Side-chain recognition between a nanobody and an XRE family regulator

The target is an XRE family transcriptional regulator from Paenibacillaceae.

Target sequence: MPSSLHLGESRVPELCRKRGITQAELARRLGVTRQFIYKVNQRLANFSFEQAINAAYILDCRAEDLHVIEIGTRTE

Starting nanobody, numbered sequentially along the chain: QVQLQESGGGLVQAGGSLRLSCVASGRTSSRDLYVWFRQAPGKERKFVAAILVGETYYAESVKGRFTISRDNAKNTVHLQMNSLKPEDTAVYYCHSVGYDDDGEYWGKGTQVTVSS

Co-folded model of the target and the binder:
Amino acid sequence: MPSSLHLGESRVPELCRKRGITQAELARRLGVTRQFIYKVNQRLANFSFEQAINAAYILDCRAEDLHVIEIGTRTE
Amino acid sequence: QVQLQESGGGLVQAGGSLRLSCVASGRTSSRDLYVWFRQAPGKERKFVAAILVGETYYAESVKGRFTISRDNAKNTVHLQMNSLKPEDTAVYYCHSVGYDDDGEYWGKGTQVTVSS
């Protein structure tokens, strides 16, 4: 049976700080609201694939770097 | 700017109920996001519940026991806490994320203590 990947803690705040931009500026460049970024950080929403690619480009990282990636396994 | 004032905390026995309120004043919007967090002594602040227009969210540990609601006419957000447990003991903070600006605001917190 396959394992699955789950998105853990958001690294967006950290990556914004490293890049020298605010999360508000990231939101503007992505065409989303700052509240949406906040929801992503609280794991209440997820980026679409296109949003993740664009965020990674803006933040000079890979899309998989936007979150801590957790591996789930089927428990018996 | 927005000022947030929590109330409704106190001492309650396990299994009891409390209703917290957060009154928002200043430049508010009906589209603002409101969040309750809690912080137990020596621990980091943790998400409890959030409300946005048409959406509510809950931490798994409180689902079925806590209900967040909003009264737009009074600019007040409530957290109804039922079936309280000692592990719910914490300072509860109201937090807002502005729709029309980049502002985030915090209340001063209200203590909730659940005794066994």
């Amino acid at each position: 049976m396959p394992s699955s990947l789950h998105l853990g803690e958001s690294r967006v705040p950290e990556l914004c700080r490293k890049r020298g931009i605010t999360q508000a500026e990231l939101a503007r460049r992505l065409g989303v609201t700052r509240q949406f970024i906040y929801k992503v950080n609280q794991r209440l929403a997820n980026f679409s694939f296109e949003q993740a690619i664009n965020a990674a480009y803006i933040l000079d990282c890979r899309a998989e770097d936007l979150h801590v990636i957790e591996i789930g396994t089927r428990t018996e | 700017q927005v000022q947030l004032q929590e109330s409704g905390g106190g001492l309650v026995q396990a299994g009891g109920s409390l209703r917290l309120s957060c009154v928002a004043s200043g430049r508010t919007s009906s589209r603002d996001l409101y969040v309750w967090f809690r912080q137990a002594p020596g621990k980091e602040r943790k998400f409890v519940a959030a409300i946005l227009v048409g959406e509510t969210y809950y931490a798994e540990s409180v689902k079925g026991r806590f209900t967040i609601s909003r009264d737009n006419a009074k600019n007040t957000v409530h957290l109804q806490m039922n079936s309280l447990k000692p592990e719910d003991t914490a300072v509860y903070y109201c937090h807002s994320v502005g729709y029309d600006d980049d502002g985030e605001y915090w209340g001063k917190g209200t203590q909730v203590t659940v005794s066994s």

All structures and effects on binding described here come from a computer model's assessment of the interface, and none has been measured.

The first variant is L33->M, in CDR1 of the binder, where the leucine rests against Q35 and Y38 on a target helix. The substitution is expected to enhance affinity. Methionine keeps both contacts and also reaches target K39, while the CDR3 backbone at positions 101 to 103 gains hydrogen bonds to target R34. The longer, flexible, nonpolar side chain probably follows the helix surface better than branched leucine does. This variant becomes the incumbent, the design against which new ones are judged.

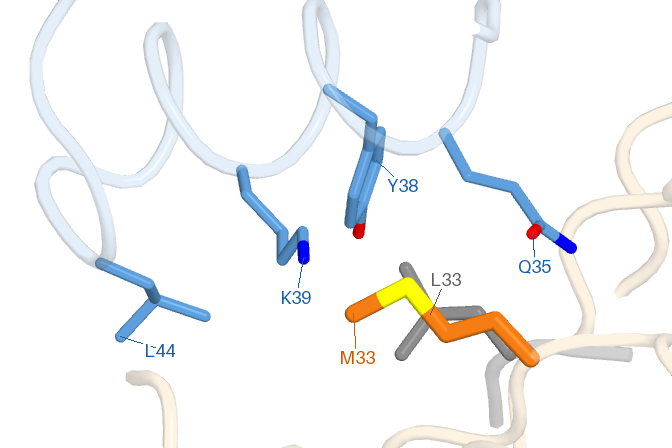
L33->M beside target Q35, Y38, K39 and L44, with the old side chain in gray, the new one in orange and target residues in blue. These views use one predicted model apiece and draw its polar contacts as dashes; only those that persist from model to model count as bonds in the text.

Next comes L52->Q + Y99->N + D101->E. In CDR2, L52 only grazes target Q35 and K39; in CDR3, Y99 lies against Q35 and the D101 backbone bonds to target R34. Predicted affinity is essentially unchanged. Q52 hydrogen-bonds to Q35 and K39, and N99 meets target T33 and Q35 and pairs its backbone with that of R34. However, positions 101 to 103 lose their backbone bonds to R34, so gains and losses may cancel.

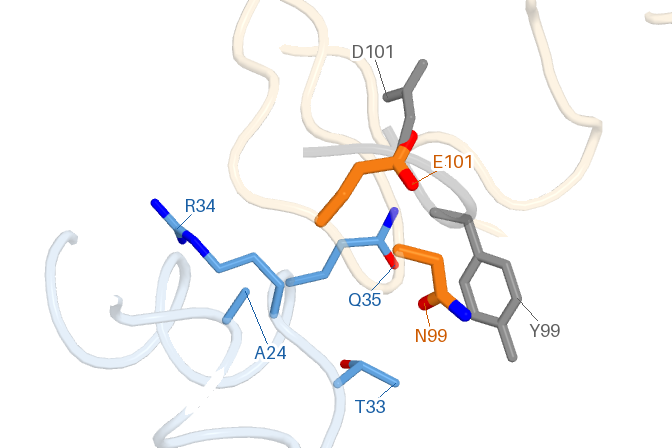
Y99->N and D101->E with target A24, T33, R34 and Q35.

Y99->L replaces the ring lying on target Q35 with an aliphatic group. By the score, the variant is level with the incumbent. Leucine covers target T33 and Q35 and bonds backbone to backbone with R34, while binder D102 trades its bond with R34 for bonds to target T22 and A24. An aromatic ring appears unnecessary here, and the incumbent stays.

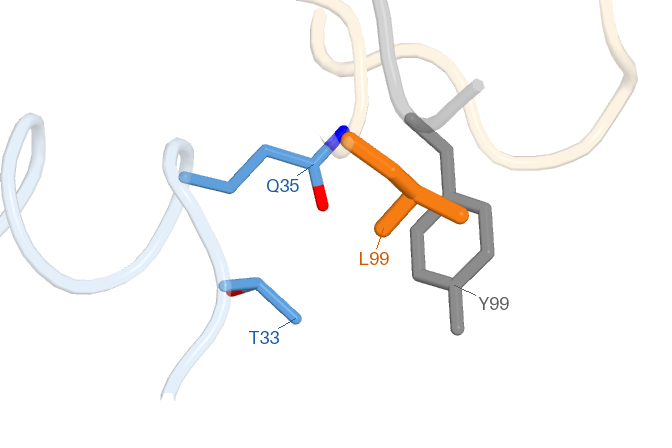
Y99->L with target T33 and Q35.

V97->I enlarges a CDR3 residue whose side chain sits on target Y38 and whose backbone bonds to target Q35. No real change in affinity is expected. Isoleucine makes the same contacts, which suggests that the extra carbon is accommodated but finds little to do.

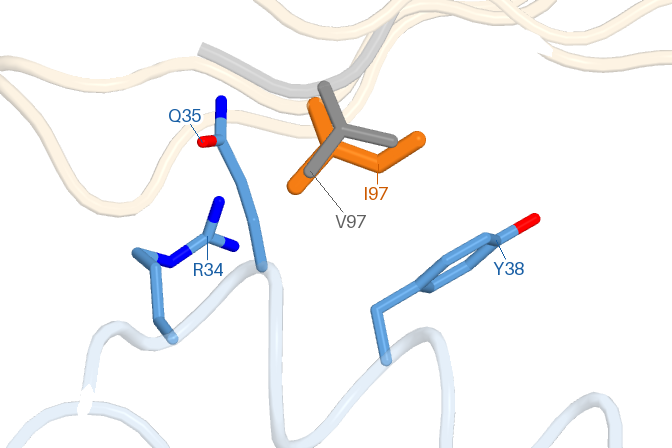
V97->I with target R34, Q35 and Y38.

E104->G removes a CDR3 glutamate that forms a salt bridge with target R34. This is expected to reduce affinity. Glycine makes no lasting contact, the backbone bonds from binder D102 and G103 to R34 disappear, and binder H95 loses its hydrogen bond to target Y38. The cost probably combines the loss of an acid beside the arginine with a looser loop, since glycine frees the backbone.

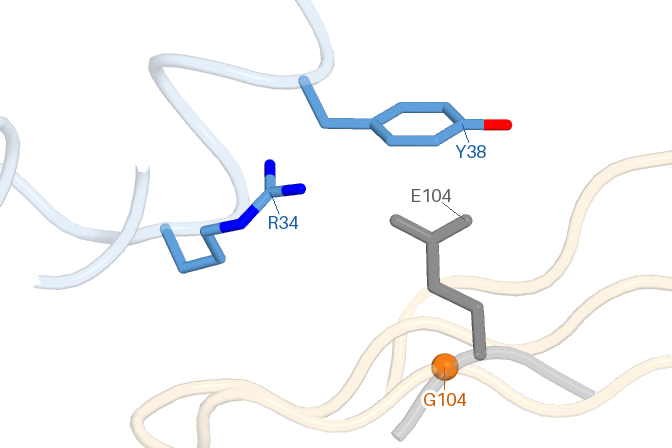
E104->G with target R34 and Y38.

In Y57->R + V97->A + E104->G, the CDR2 tyrosine being replaced lies across target K39 and L44, the valine rests on target Y38, and the glutamate pairs with target R34. The combination is inferior by the score, and the model cannot place it reliably on the target. Arginine could be repelled by K39, and alanine offers Y38 less surface, but E104->G is unfavorable alone, so neither can be blamed separately.

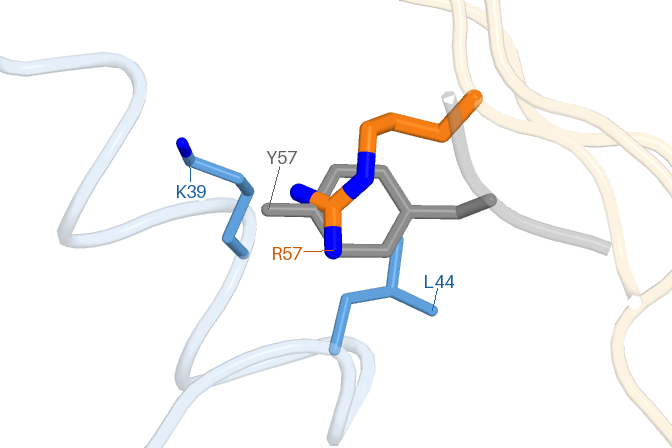
Y57->R with target K39 and L44.

Y99->H puts a smaller, more polar ring where the binder's tyrosine meets target Q35. The score hardly moves. Histidine lies against the same glutamine, reinforcing the impression that this site accepts varied chemistry.

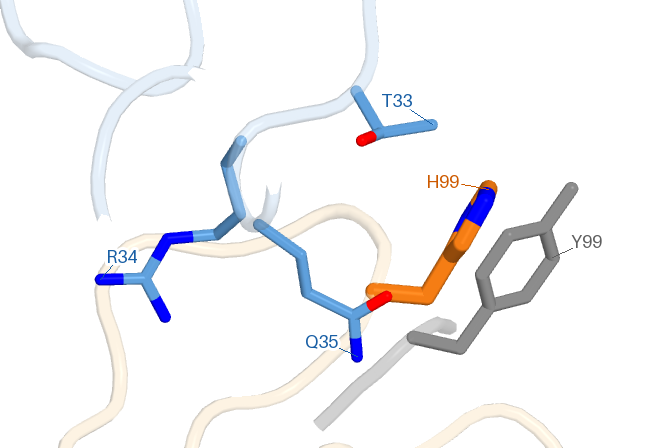
Y99->H with target T33, R34 and Q35.

L52->Q + G98->N alters the leucine at the edge of target Q35 and K39, along with a CDR3 glycine whose backbone bonds to target R34. Affinity is expected to stay about the same. Binder Q52 and Y57 both hydrogen-bond to K39, and binder D102 engages target T22 and Q23, but positions 98 and 101 to 103 give up their backbone bonds to R34. One set of polar contacts seems simply to replace another.

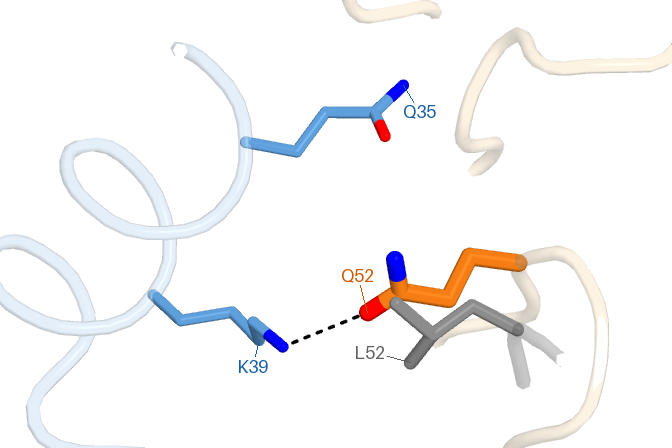
L52->Q with target Q35 and K39.

M33->D + Y99->F + E104->G changes the methionine spanning target Q35, Y38 and K39, the tyrosine on Q35, and the glutamate paired with target R34. The variant is greatly inferior by the score and has no trustworthy modelled position. Aspartate puts a short, charged group where a nonpolar chain fitted, plausibly adding to the cost of losing E104. Phenylalanine is a less likely cause, given the tolerance at position 99, although the effects are not separated.

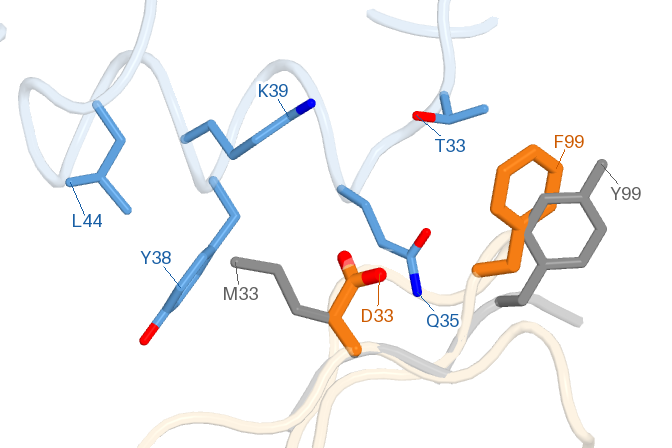
M33->D and Y99->F, laid onto the earlier design's pose, with target T33, Q35, Y38, K39 and L44.

E55->Q + V97->I + D102->N involves a CDR2 glutamate bridged to target K39, the valine on target Y38, and a CDR3 aspartate whose backbone bonds to target R34. Together they are expected to reduce affinity. Q55 scarcely reaches K39, and N102 merely leans on R34; the backbone bonds from positions 101 to 103 are gone, as is the bond from binder H95 to Y38. Because V97->I is neutral alone, suspicion falls on removing acids near basic target residues, though neither removal is singled out.

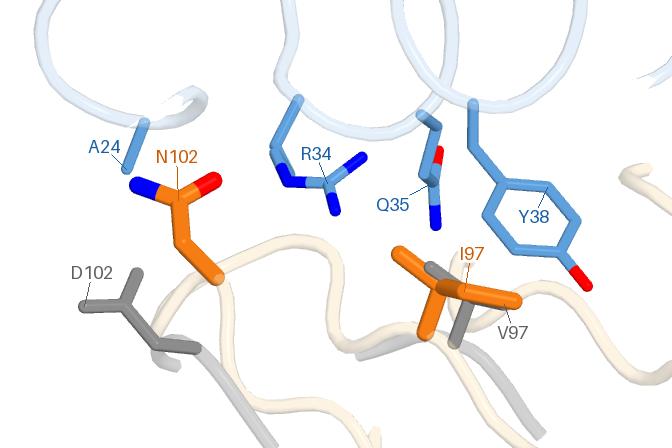
V97->I and D102->N with target A24, R34, Q35 and Y38.

G98->N + Y99->N replaces CDR3 neighbors that touch target R34 and Q35, respectively. The result is comparable to the incumbent by the score. N98 keeps the backbone bond to R34, while N99 meets target T33 and hydrogen-bonds to Q35 and the R34 backbone. These gains may offset losses that include the H95 bond to target Y38 and the E104 salt bridge. That bridge can evidently lapse without a net penalty while the binder's glutamate remains.

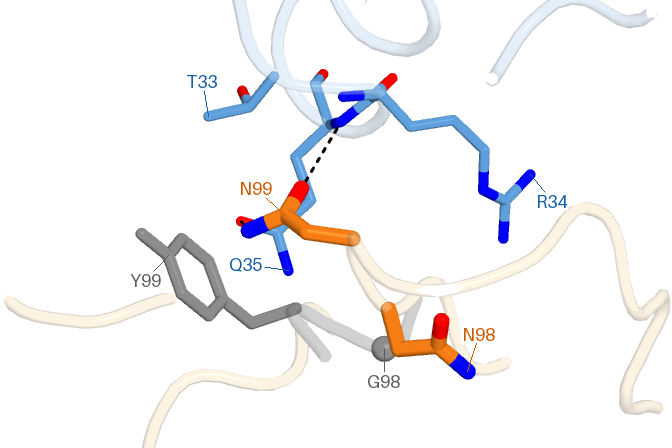
G98->N and Y99->N with target T33, R34 and Q35.

M33->S + E55->Q exchanges the methionine lying along target Q35, Y38 and K39 and the glutamate paired with K39. Affinity is expected to fall sharply, and no dependable arrangement of the complex emerges. Serine is probably too short and polar to cover the helix as methionine does, although the lost charge at position 55 may contribute.

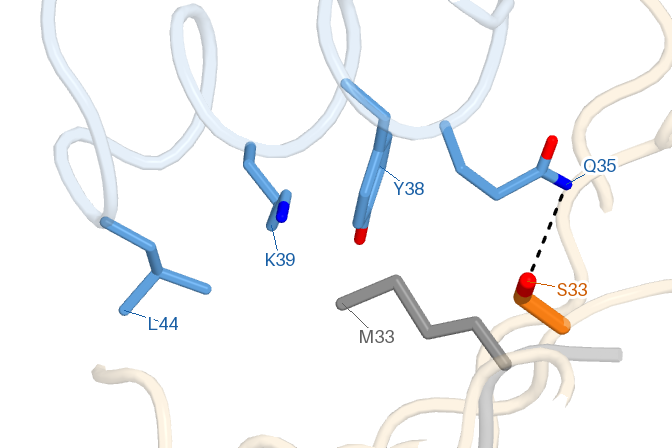
M33->S with target Q35, Y38, K39 and L44.

D32->T + L52->I + V97->I combines changes to a CDR1 aspartate and a CDR2 leucine, both only brushing target Q35, with a change to the valine on target Y38. This variant is inferior by the score. T32 remains peripheral, and both isoleucines press on Q35. No contact is lost that would explain the decline.

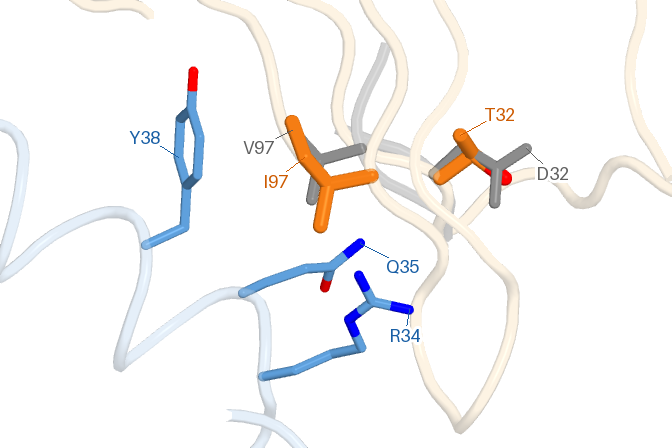
D32->T and V97->I with target R34, Q35 and Y38.

In R31->S + V35->I + G98->Q, the binder's CDR1 arginine bonds through its backbone to target Q35, its valine rests on target Y38, and its glycine bonds to target R34. The substitutions are expected to reduce affinity, and the binder's placement becomes uncertain. Added bulk near Y38 or an altered loop shape could be responsible, but there are no reliable contacts from which to judge.

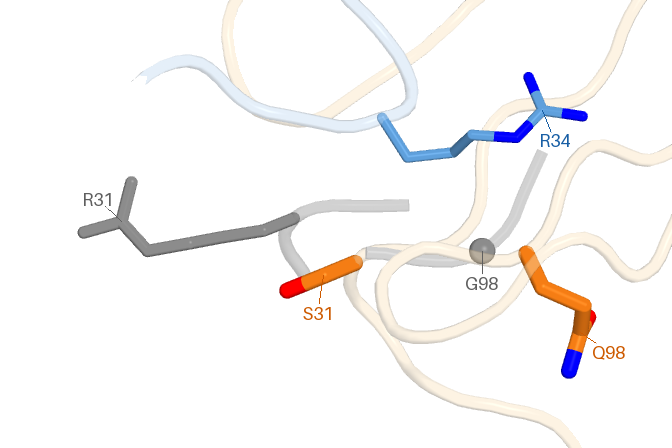
R31->S and G98->Q with target R34.

L52->Q + E55->P + Y99->N replaces the leucine skirting target Q35 and K39, the glutamate bridged to K39, and the tyrosine on Q35. The variant is superior by the score and becomes the incumbent. Q52 hydrogen-bonds to Q35 and K39, N99 lies against target T33 and Q35, and binder D102 settles against target T22 and Q23. P55 makes no persistent contact, so its predecessor's salt bridge is dispensable in this setting. Proline may stiffen CDR2 while glutamine takes over at K39. The same substitutions at 52 and 99 are neutral alongside D101->E, which hints at a role for proline without isolating it.

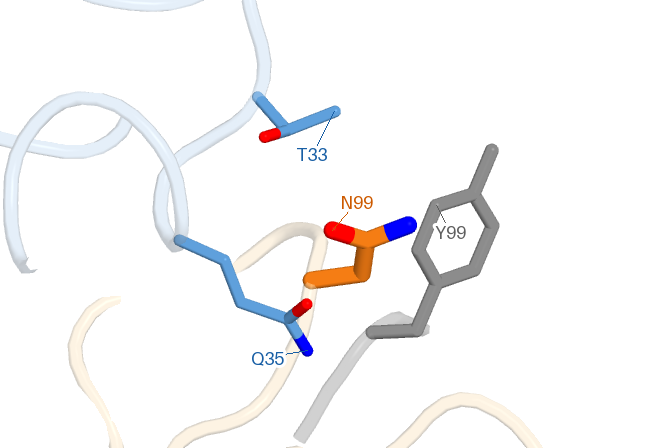
Y99->N with target T33 and Q35.

Y57->T + G103->L alters a tyrosine that now hydrogen-bonds to target K39 and lies across K39 and L44, and a CDR3 glycine with no stable target contact. The pair is expected to enhance affinity and is carried forward. Yet T57 only skims those residues, L103 makes no lasting contact, and binder Q52 loses its packing against K39. The contacts do not explain the gain; an effect on loop conformation is possible, from either substitution.

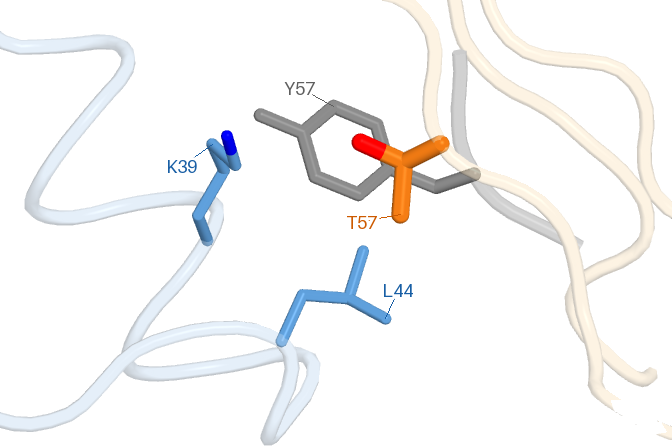
Y57->T with target K39 and L44.

D100->L replaces a CDR3 aspartate that lies just within reach of target A24. The variant is far inferior by the score, and the incumbent stands. Leucine merely grazes target A24 and R28, so direct contacts cannot account for the drop. The aspartate may help shape the loop or complement the positive charge nearby.

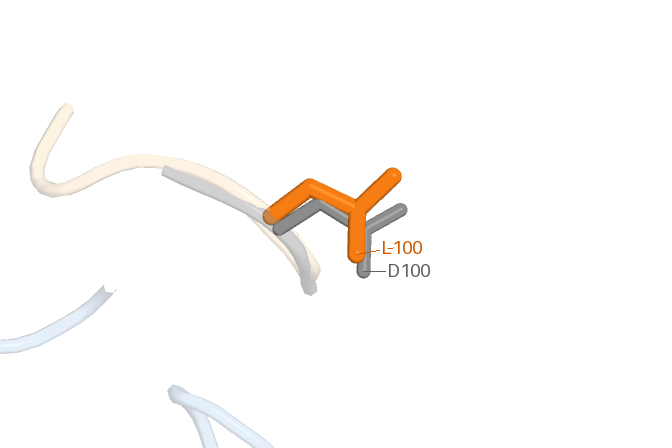
Close-up of D100->L, with no target residue near enough to be drawn.

The best design overall carries L33->M + L52->Q + E55->P + Y57->T + Y99->N + G103->L. It is far superior to the starting nanobody by the score, and its interface is predicted with moderate confidence.

Final sequence: QVQLQESGGGLVQAGGSLRLSCVASGRTSSRDMYVWFRQAPGKERKFVAAIQVGPTTYAESVKGRFTISRDNAKNTVHLQMNSLKPEDTAVYYCHSVGNDDDLEYWGKGTQVTVSS

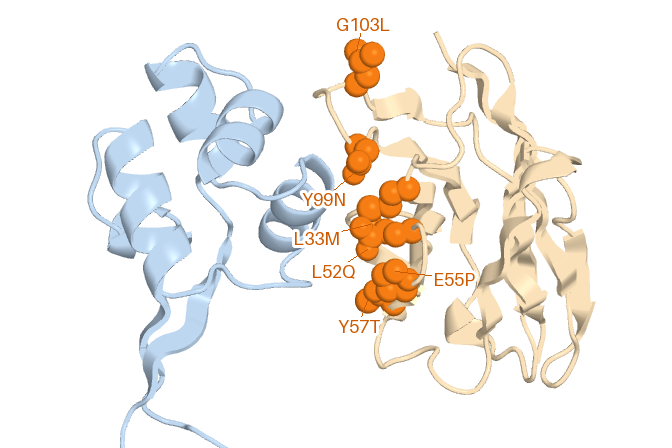
The final complex, with the target in pale blue, the binder in pale orange and side chains that differ from the start as orange spheres.

The predictions favor a binder that covers the target helix bearing R34, Q35, Y38 and K39. A long nonpolar side chain suits binder position 33, with methionine preferred to leucine. Binder V35, H95 and V97 surround target Y38, while framework F37 and F47 rest on target Q42 and L44, although these phenylalanines are never varied. Target Q35 takes hydrogen bonds from the binder backbone at 31 and 97 and from a glutamine at 52, which also reaches K39. Acidic CDR3 residues are favored: in the final model, D102 and E104 both pair with target R34, D102 also bonds to the backbone of target Q23 and A24, and D100 matters despite minimal contact.

Binder position 99 accepts several kinds of side chain, and the best design needs neither an acid at 55 nor a ring at 57. The predictions argue against glycine at 104 and leucine at 100 and, on the weaker evidence of combined substitutions, against short polar or charged residues at 33.